# Substitutions in a Minibinder Against MobC

The target was the bacterial mobilization protein MobC from Chromatiaceae.

Target sequence: MASPRICLRIPERLCRLIDARRGGTTLSAWLRDAASHRVTSEVGLGHELIASLAEHNRQLRGLGINLNQLAHAANEGRPVAVNQKMLADIRASLRETRTLLAEIKERLPE

Starting binder: DDDDDDEELKETLEELIEVVKYLPEIAKEIIEKNGGSPPLIRLLQGMLFFVLKIFFILVASKYQ

Structure prediction before any mutation:
């Protein structure tokens, strides 16, 4: 499905402010990002919660990468051992996951 | 003592299962209540993917 095109006029002062802030991105890219952030904020979650979700996902990805070697060992029939520190890290990550999901649910409409 | 790997692993797996079941329910609510947000849905999908990866690795550890 082709995305719609829109045209709009931007007041000169606002355009200058955007130009000062967009760096190497295009005006169109900057505006699309801003619109996306506005829509996300309007669902009641706010930028802070979205940033926390993104950071937590980076942490989960890192934990999963550290465990990939164990997965390869299991597939090759070698022993797999998950030590106590690794279990503690996983459980802490799960508790944070549950906390973030509860915050999302609390902030959803109704 | 409480260093028994089987008990800690079992508790961890149960917590993982709870999260795996809850994540799609939250995603469904987001879509139904405000039409969804592609960046937010993508974050939840990533979260589910890595939680599932951790789950399967721990299952392999328990039942090797």
């Amino acid at each position: 499905m082709a995305s719609p095109r829109i045209c709009l006029r931007i007041p000169e002062r606002l355009c200058r402010l955007i130009d000062a802030r967009r760096g190497g991105t295009t005006l169109s890219a900057w505006l699309r990002d801003a619109a996306s952030h506005r829509v996300t904020s309007e669902v009641g979650l706010g930028h802070e919660l979205i940033a926390s979700l993104a950071e937590h996902n980076r942490q989960l990805r890192g934990l999963g990468i550290n465990l990939n070697q164990l997965a390869h060992a299991a597939n090759e029939g070698r022993p797999v051992a998950v030590n106590q520190k690794m279990l503690a890290d996983i459980r802490a990550s799960l508790r944070e996951t549950r906390t973030l999901l509860a915050e999302i649910k609390e902030r959803l409409p109704e | 003592d409480d260093d028994d790997d089987d008990e800690e692993l079992k508790e961890t797996l149960e917590e993982l299962i709870e999260v795996v079941k809850y994540l799609p329910e939250i995603a469904k609510e987001i879509i139904e209540k405000n039409g969804g947000s592609p960046p937010l849905i993508r974050l939840l999908q990533g979260m589910l993917f890595f939680v599932l990866k951790i789950f399967f690795i721990l299952v392999a550890s328990k039942y090797q």

All structures and binding outcomes here were computed, and none was tested experimentally.

## Mutant 1

Changing the binder's glutamate 18 to arginine, valine 19 to alanine, valine 51 to glutamate and isoleucine 57 to methionine was predicted to be strongly unfavorable. Originally, Glu18 formed a salt bridge with target Arg98, Val19 lay against that arginine, and Ile57 met target Leu67, Leu70 and Ala71. The mutant could not be placed reliably. Charge reversal at position 18 may have contributed, but the starting design remained the baseline.

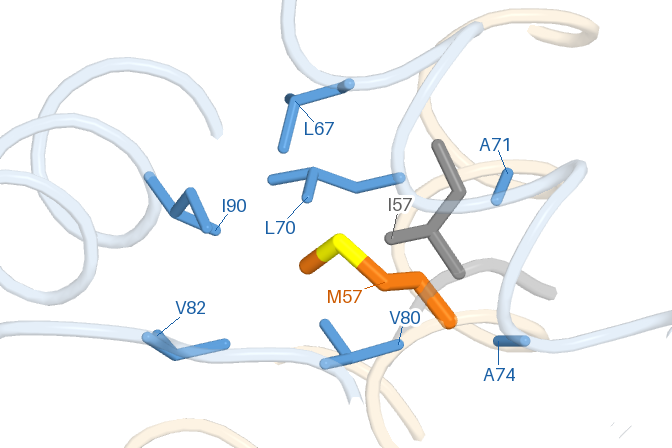
Isoleucine 57 to methionine, with the old side chain gray, the new one orange, and target residues including Leu67, Leu70 and Ala71 blue. These views use one predicted model apiece and draw its polar contacts as dashes; only those that persist from model to model count as bonds in the text.

## Mutant 2

When glutamate 8 to valine and glutamate 18 to serine were introduced, predicted binding declined. Both glutamates, in the binder's first helix, had formed salt bridges, with target Arg91 and Arg98 respectively. Val8 instead touched target Leu87, and Ser18 hydrogen-bonded to target Arg98. These contacts apparently did not compensate for the lost charge pairing.

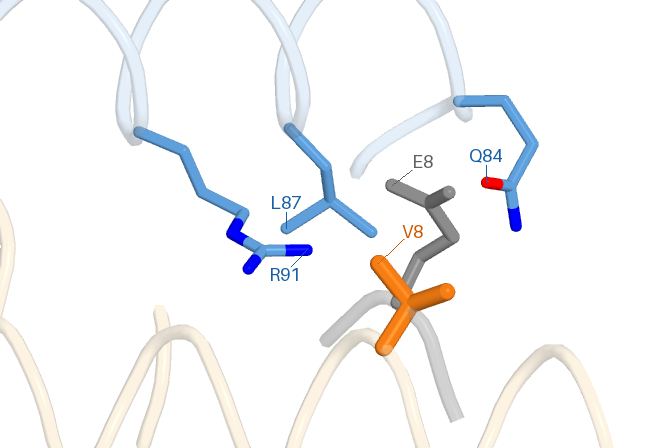
Glutamate 8 to valine, with target Gln84, Leu87 and Arg91.

## Mutant 3

Glycine 46 to glutamine, in the binder's second helix, strengthened modelled binding. Glycine had only grazed target Asn57, whereas glutamine hydrogen-bonded to it. Pairing two amides probably helped, as may glutamine's greater preference for helices. This mutant became the baseline.

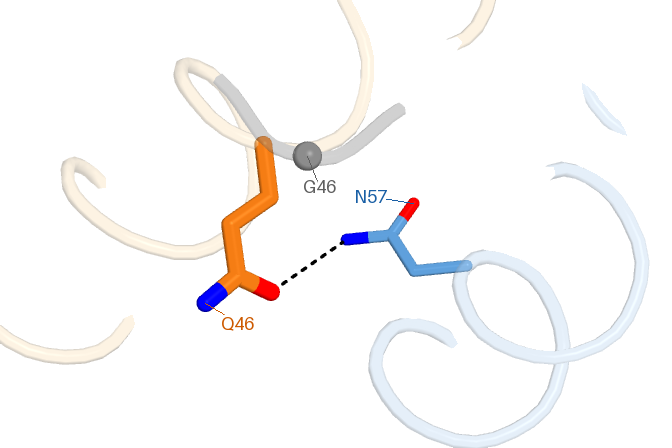
Glycine 46 to glutamine, with target Asn57.

## Mutant 4

After lysine 33 to leucine and proline 39 to serine, the binder showed a loss in predicted affinity. Leu33 touched target Pro109 as lysine had, and Ser39 brushed target Ile50, where proline had made no stable contact. Binder Ile30 and Leu40 both lost contact with target Ile104, which may explain the decline.

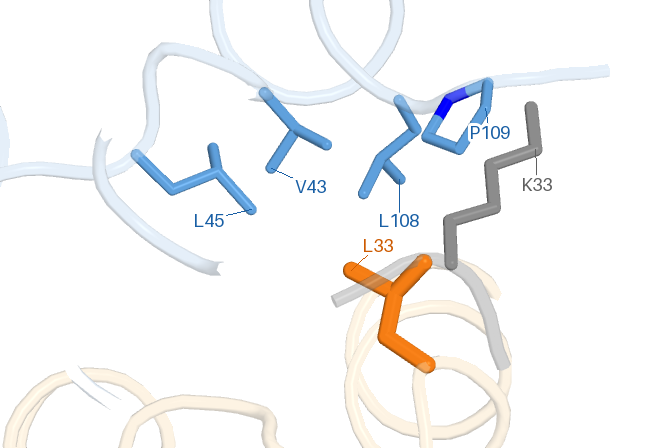
Lysine 33 to leucine, with the old binder overlaid on the new pose near target Leu108 and Pro109.

## Mutant 5

For threonine 12 to tryptophan with glutamate 15 to valine, the computed verdict was strongly unfavorable. Thr12 had sat against target Leu87, Ile90 and Arg91, and Glu15 had paired with that arginine. Trp12 instead met target Ile90 and Leu94, while Val15 met target Leu94, Thr97 and Arg98. The binder shifted, and its Glu11 also lost a salt bridge to target Arg91. Tryptophan may have been too bulky for the original fit.

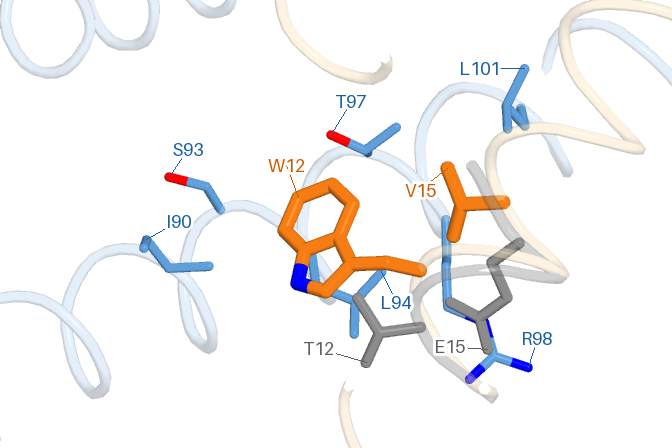
Threonine 12 to tryptophan and glutamate 15 to valine, with the old binder overlaid on the new pose near target Ile90, Leu94 and Arg98.

## Mutant 6

With glutamate 29 to arginine, predicted binding declined. A salt bridge to target Lys105 gave way to two positive charges close together. Although Arg29 touched target Leu108, repulsion probably outweighed that contact.

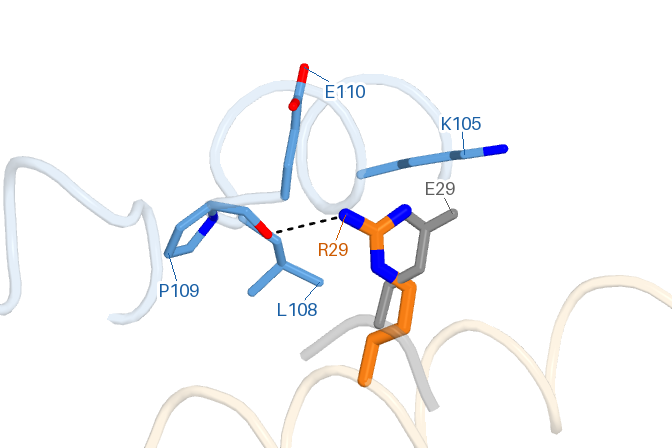
Glutamate 29 to arginine, with target Lys105 and Leu108.

## Mutant 7

Threonine 12 to isoleucine, glutamate 15 to threonine, isoleucine 30 to valine and serine 61 to phenylalanine together strengthened modelled binding. Ser61, late in the second helix, had scarcely reached target Val82, but phenylalanine covered target Leu70, Ala71 and Val82. Burying that nonpolar patch was a plausible source of the gain, though its effect was not isolated.

Ile12 retained contact with target Leu87 and Arg91, and Val30 kept target Leu108 but lost Ile104. Thr15 exchanged the salt bridge to target Arg91 for contact with target Leu94, so that bridge was evidently dispensable here. All four substitutions entered the baseline.

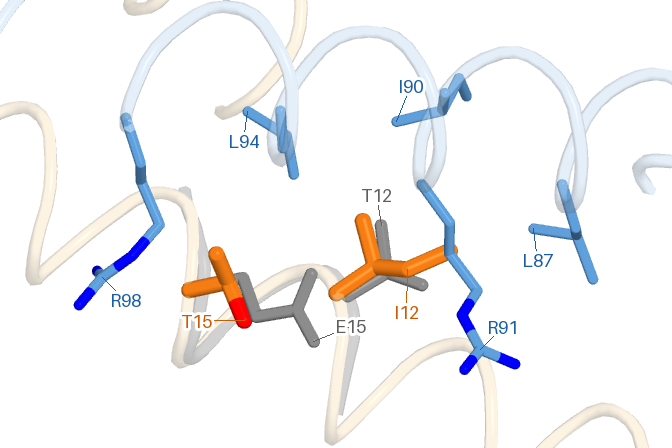
Threonine 12 to isoleucine and glutamate 15 to threonine, with target Leu87, Arg91 and Leu94.

## Mutant 8

After leucine 43 to phenylalanine and leucine 44 to valine, predicted affinity fell sharply. Leu43 had nestled against target Ile50, Leu53 and Ala54, with a backbone hydrogen bond to target Asn57. Phe43 kept only target Leu53, and Val44 lost leucine's light contacts with target Leu101 and Ile104. The pose shifted, suggesting that side-chain shape mattered here as well as hydrophobicity.

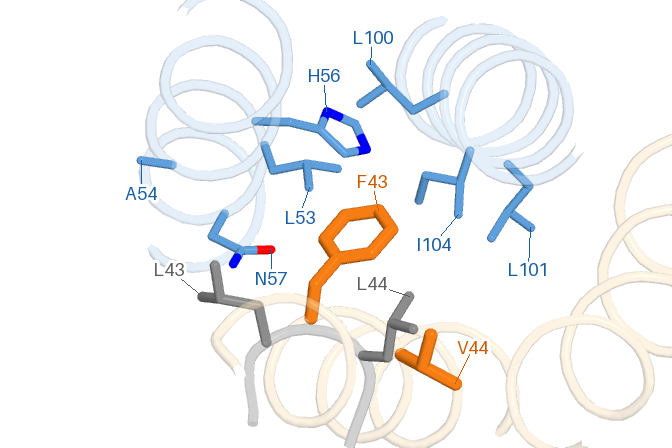
Leucine 43 to phenylalanine and leucine 44 to valine, with target Leu53, Ala54, Asn57 and Leu101.

## Mutant 9

For valine 51 to leucine with alanine 60 to phenylalanine, the prediction was favorable. Leu51 settled against target Leu60, which valine had only skimmed. Ala60 had lacked a stable partner, whereas Phe60 reached target Ala71, Ala74 and Asn75. Both larger side chains probably buried more surface, and both joined the baseline.

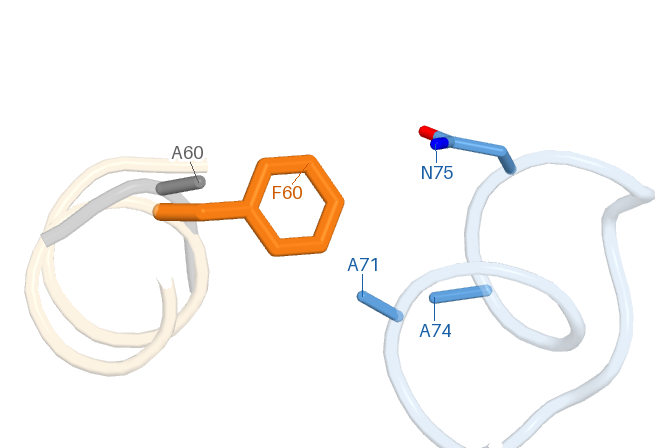
Alanine 60 to phenylalanine, with target Ala71, Ala74 and Asn75.

## Mutant 10

When aspartate 3 to glutamate and aspartate 5 to threonine were introduced, predicted binding held steady. Position 3 stayed clear of the target. Thr5 hydrogen-bonded to target Gln84, which aspartate had merely brushed, but a bond at the interface's edge may gain little over bonding to water. The baseline was retained.

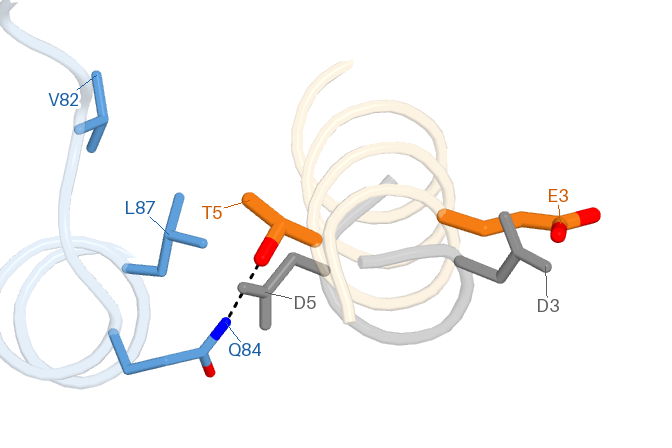
Aspartate 3 to glutamate and aspartate 5 to threonine, with target Val82, Gln84 and Leu87.

## Mutant 11

Methionine 47 to isoleucine with phenylalanine 50 to asparagine left modelled binding about the same. Ile47 replaced methionine's glancing contacts with firmer ones to target Leu53, Asn57 and Leu60. Asn50 kept phenylalanine's contacts with target Leu60 and Arg61 and hydrogen-bonded to target Asn57. This partly polar site seemed to accept either residue, and neither substitution was kept.

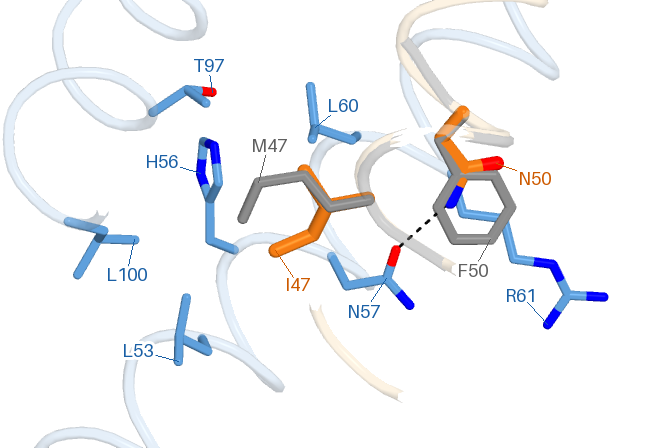
Methionine 47 to isoleucine and phenylalanine 50 to asparagine, with target Leu53, Asn57, Leu60 and Arg61.

## Mutant 12

After methionine 47 to isoleucine and tyrosine 63 to asparagine, predicted affinity matched the baseline. Ile47 this time rested against target His56 and Leu60, while neither residue at position 63 engaged the target. Again, firmer contact at position 47 brought no evident benefit and was not adopted.

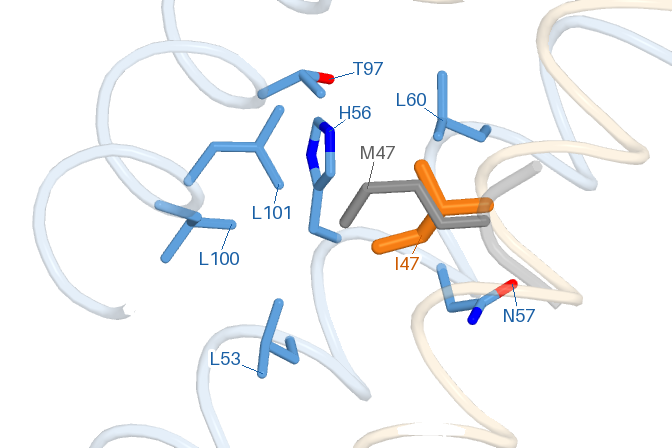
Methionine 47 to isoleucine, with target His56 and Leu60.

## Mutant 13

For aspartate 2 to asparagine, the computed verdict was neutral. Neither side chain made stable contact with the target, so the charge here presumably mattered little. The baseline stood.

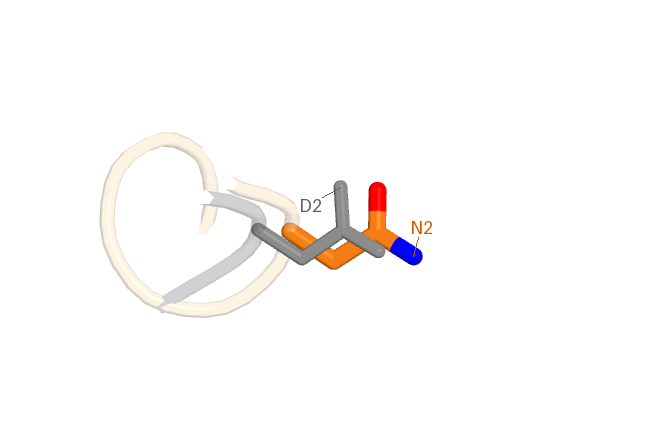
Aspartate 2 to asparagine, with no target residue close enough to be drawn.

## Mutant 14

With leucine 23 to alanine and proline 39 to alanine, predicted binding declined sharply. Leu23 had lain against target Leu101, and Pro39 had grazed target Ile50. No reliable pose emerged. Truncating leucine may have left a hydrophobic gap, although proline might also have shaped the start of the second helix, since both mutants lacking it fared poorly.

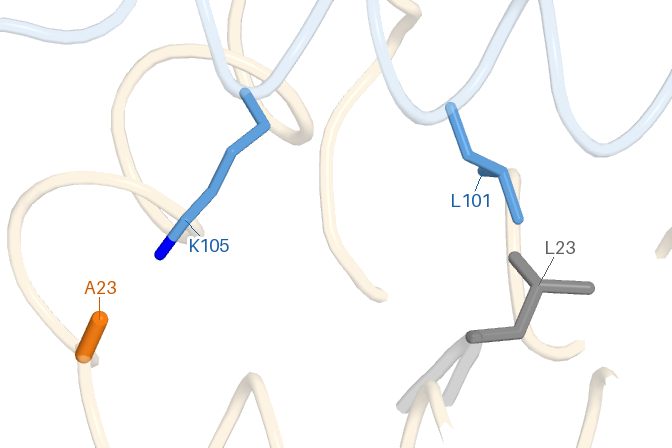
Leucine 23 to alanine, overlaid on the earlier pose near target Leu101 and Lys105.

## Mutant 15

Isoleucine 12 to methionine, lysine 33 to tyrosine, leucine 58 to methionine and phenylalanine 61 to valine together weakened modelled binding. Met12 added contact with target Ile90, Tyr33 added target Leu108, and Met58 kept leucine's partners, target Leu67 and Ile90. However, Val61 lost the ring's reach to target Ala74 and Val82, and binder Glu8 lost contacts with target Leu87 and Arg91. These losses may have outweighed the additions.

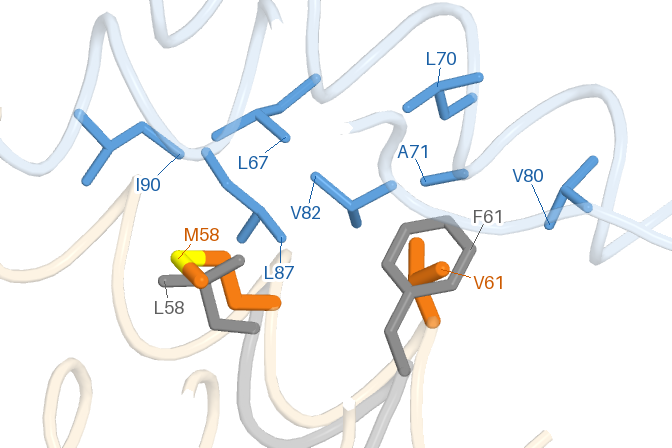
Phenylalanine 61 to valine and leucine 58 to methionine, with target Leu67, Leu70, Ala71, Val82 and Ile90.

## Mutant 16

After leucine 9 to arginine, isoleucine 26 to tyrosine, isoleucine 57 to glutamine and leucine 58 to methionine, predicted affinity fell far below the baseline. Arg9 lay against target Leu87, which leucine had brushed, and hydrogen-bonded to the backbone of target Val82. Tyr26 gave up target Ile104 but bonded to the backbone of target Leu101. Positions 57 and 58 kept their partners, including target Leu67. The contacts did not explain so large a loss, though placing polar groups beside nonpolar surface may have been costly.

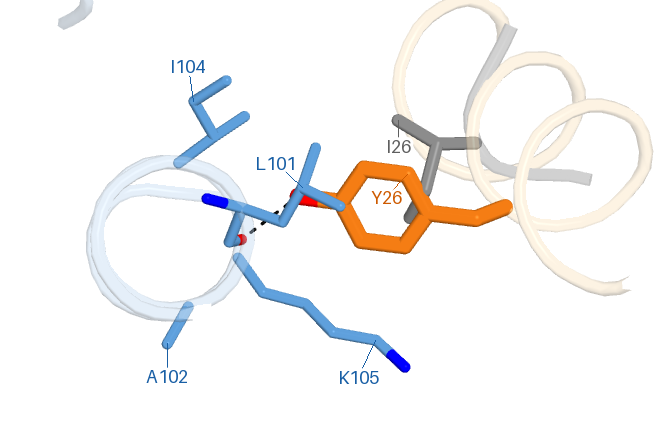
Isoleucine 26 to tyrosine, with target Leu101, Ile104 and Lys105.

## Mutant 17

For valine 19 to isoleucine with asparagine 34 to leucine, the prediction was neutral. Both had made only light contacts before. Ile19 now pressed against target Leu94, Thr97 and Arg98, and Leu34 against target Leu108 and Pro109. The closer packing brought no clear gain, and neither substitution was kept.

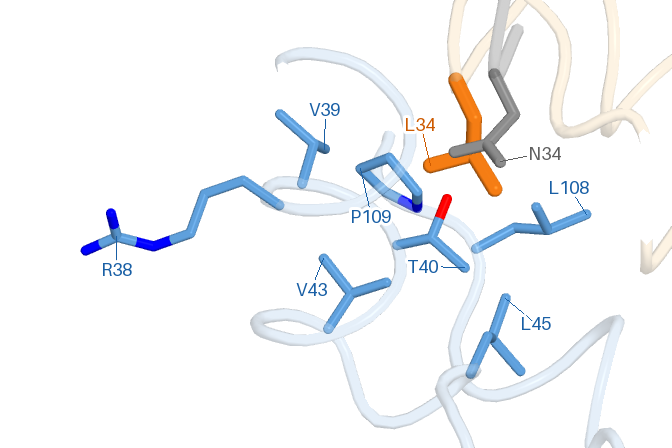
Asparagine 34 to leucine, with target Leu108 and Pro109.

## The Resulting Design

Mutant 9 was the best design, with a confidently modelled interface and far better predicted binding than the starting binder. It carried Ile12, Thr15, Val30, Gln46, Leu51, Phe60 and Phe61.

Final binder: DDDDDDEELKEILETLIEVVKYLPEIAKEVIEKNGGSPPLIRLLQQMLFFLLKIFFILVFFKYQ

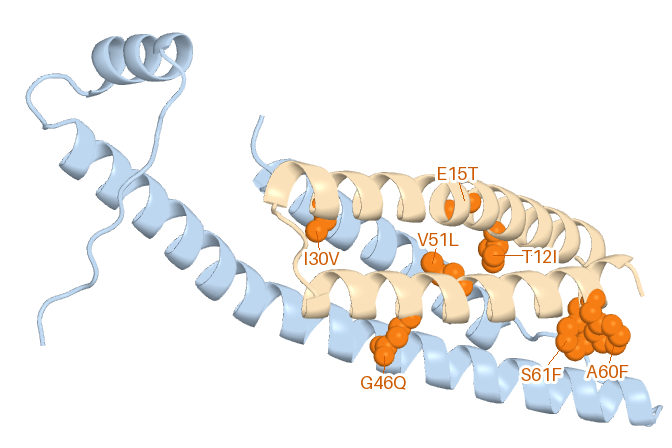
The final complex, with the target pale blue, the binder pale orange and substituted side chains as orange spheres.

## What the Predictions Favored

Along the binder's first helix, the predictions favored moderately sized nonpolar residues, including Ile12, Leu23 and Ile26, against the target surface running from Leu87 to Leu108. They also favored glutamates at binder positions 8, 18 and 29, opposite target Arg91, Arg98 and Lys105.

Along the second helix, they favored Leu43 against target Ile50, Leu53 and Ala54, and Gln46 as a hydrogen-bonding partner for target Asn57. Aliphatic residues at binder positions 51, 57 and 58 covered target Leu60 and Leu67, while phenylalanines at 60 and 61 covered the patch around target Ala71 and Ala74. Binder positions 47 and 50 and the chain ends appeared tolerant.

The predictions argued against a positive charge facing target Lys105. Less certainly, because these substitutions came in groups, they disfavored bulky rings at binder positions 12, 26 and 43, smaller residues at 23 and 61, polar residues against the leucine-rich surface, and removal of Pro39.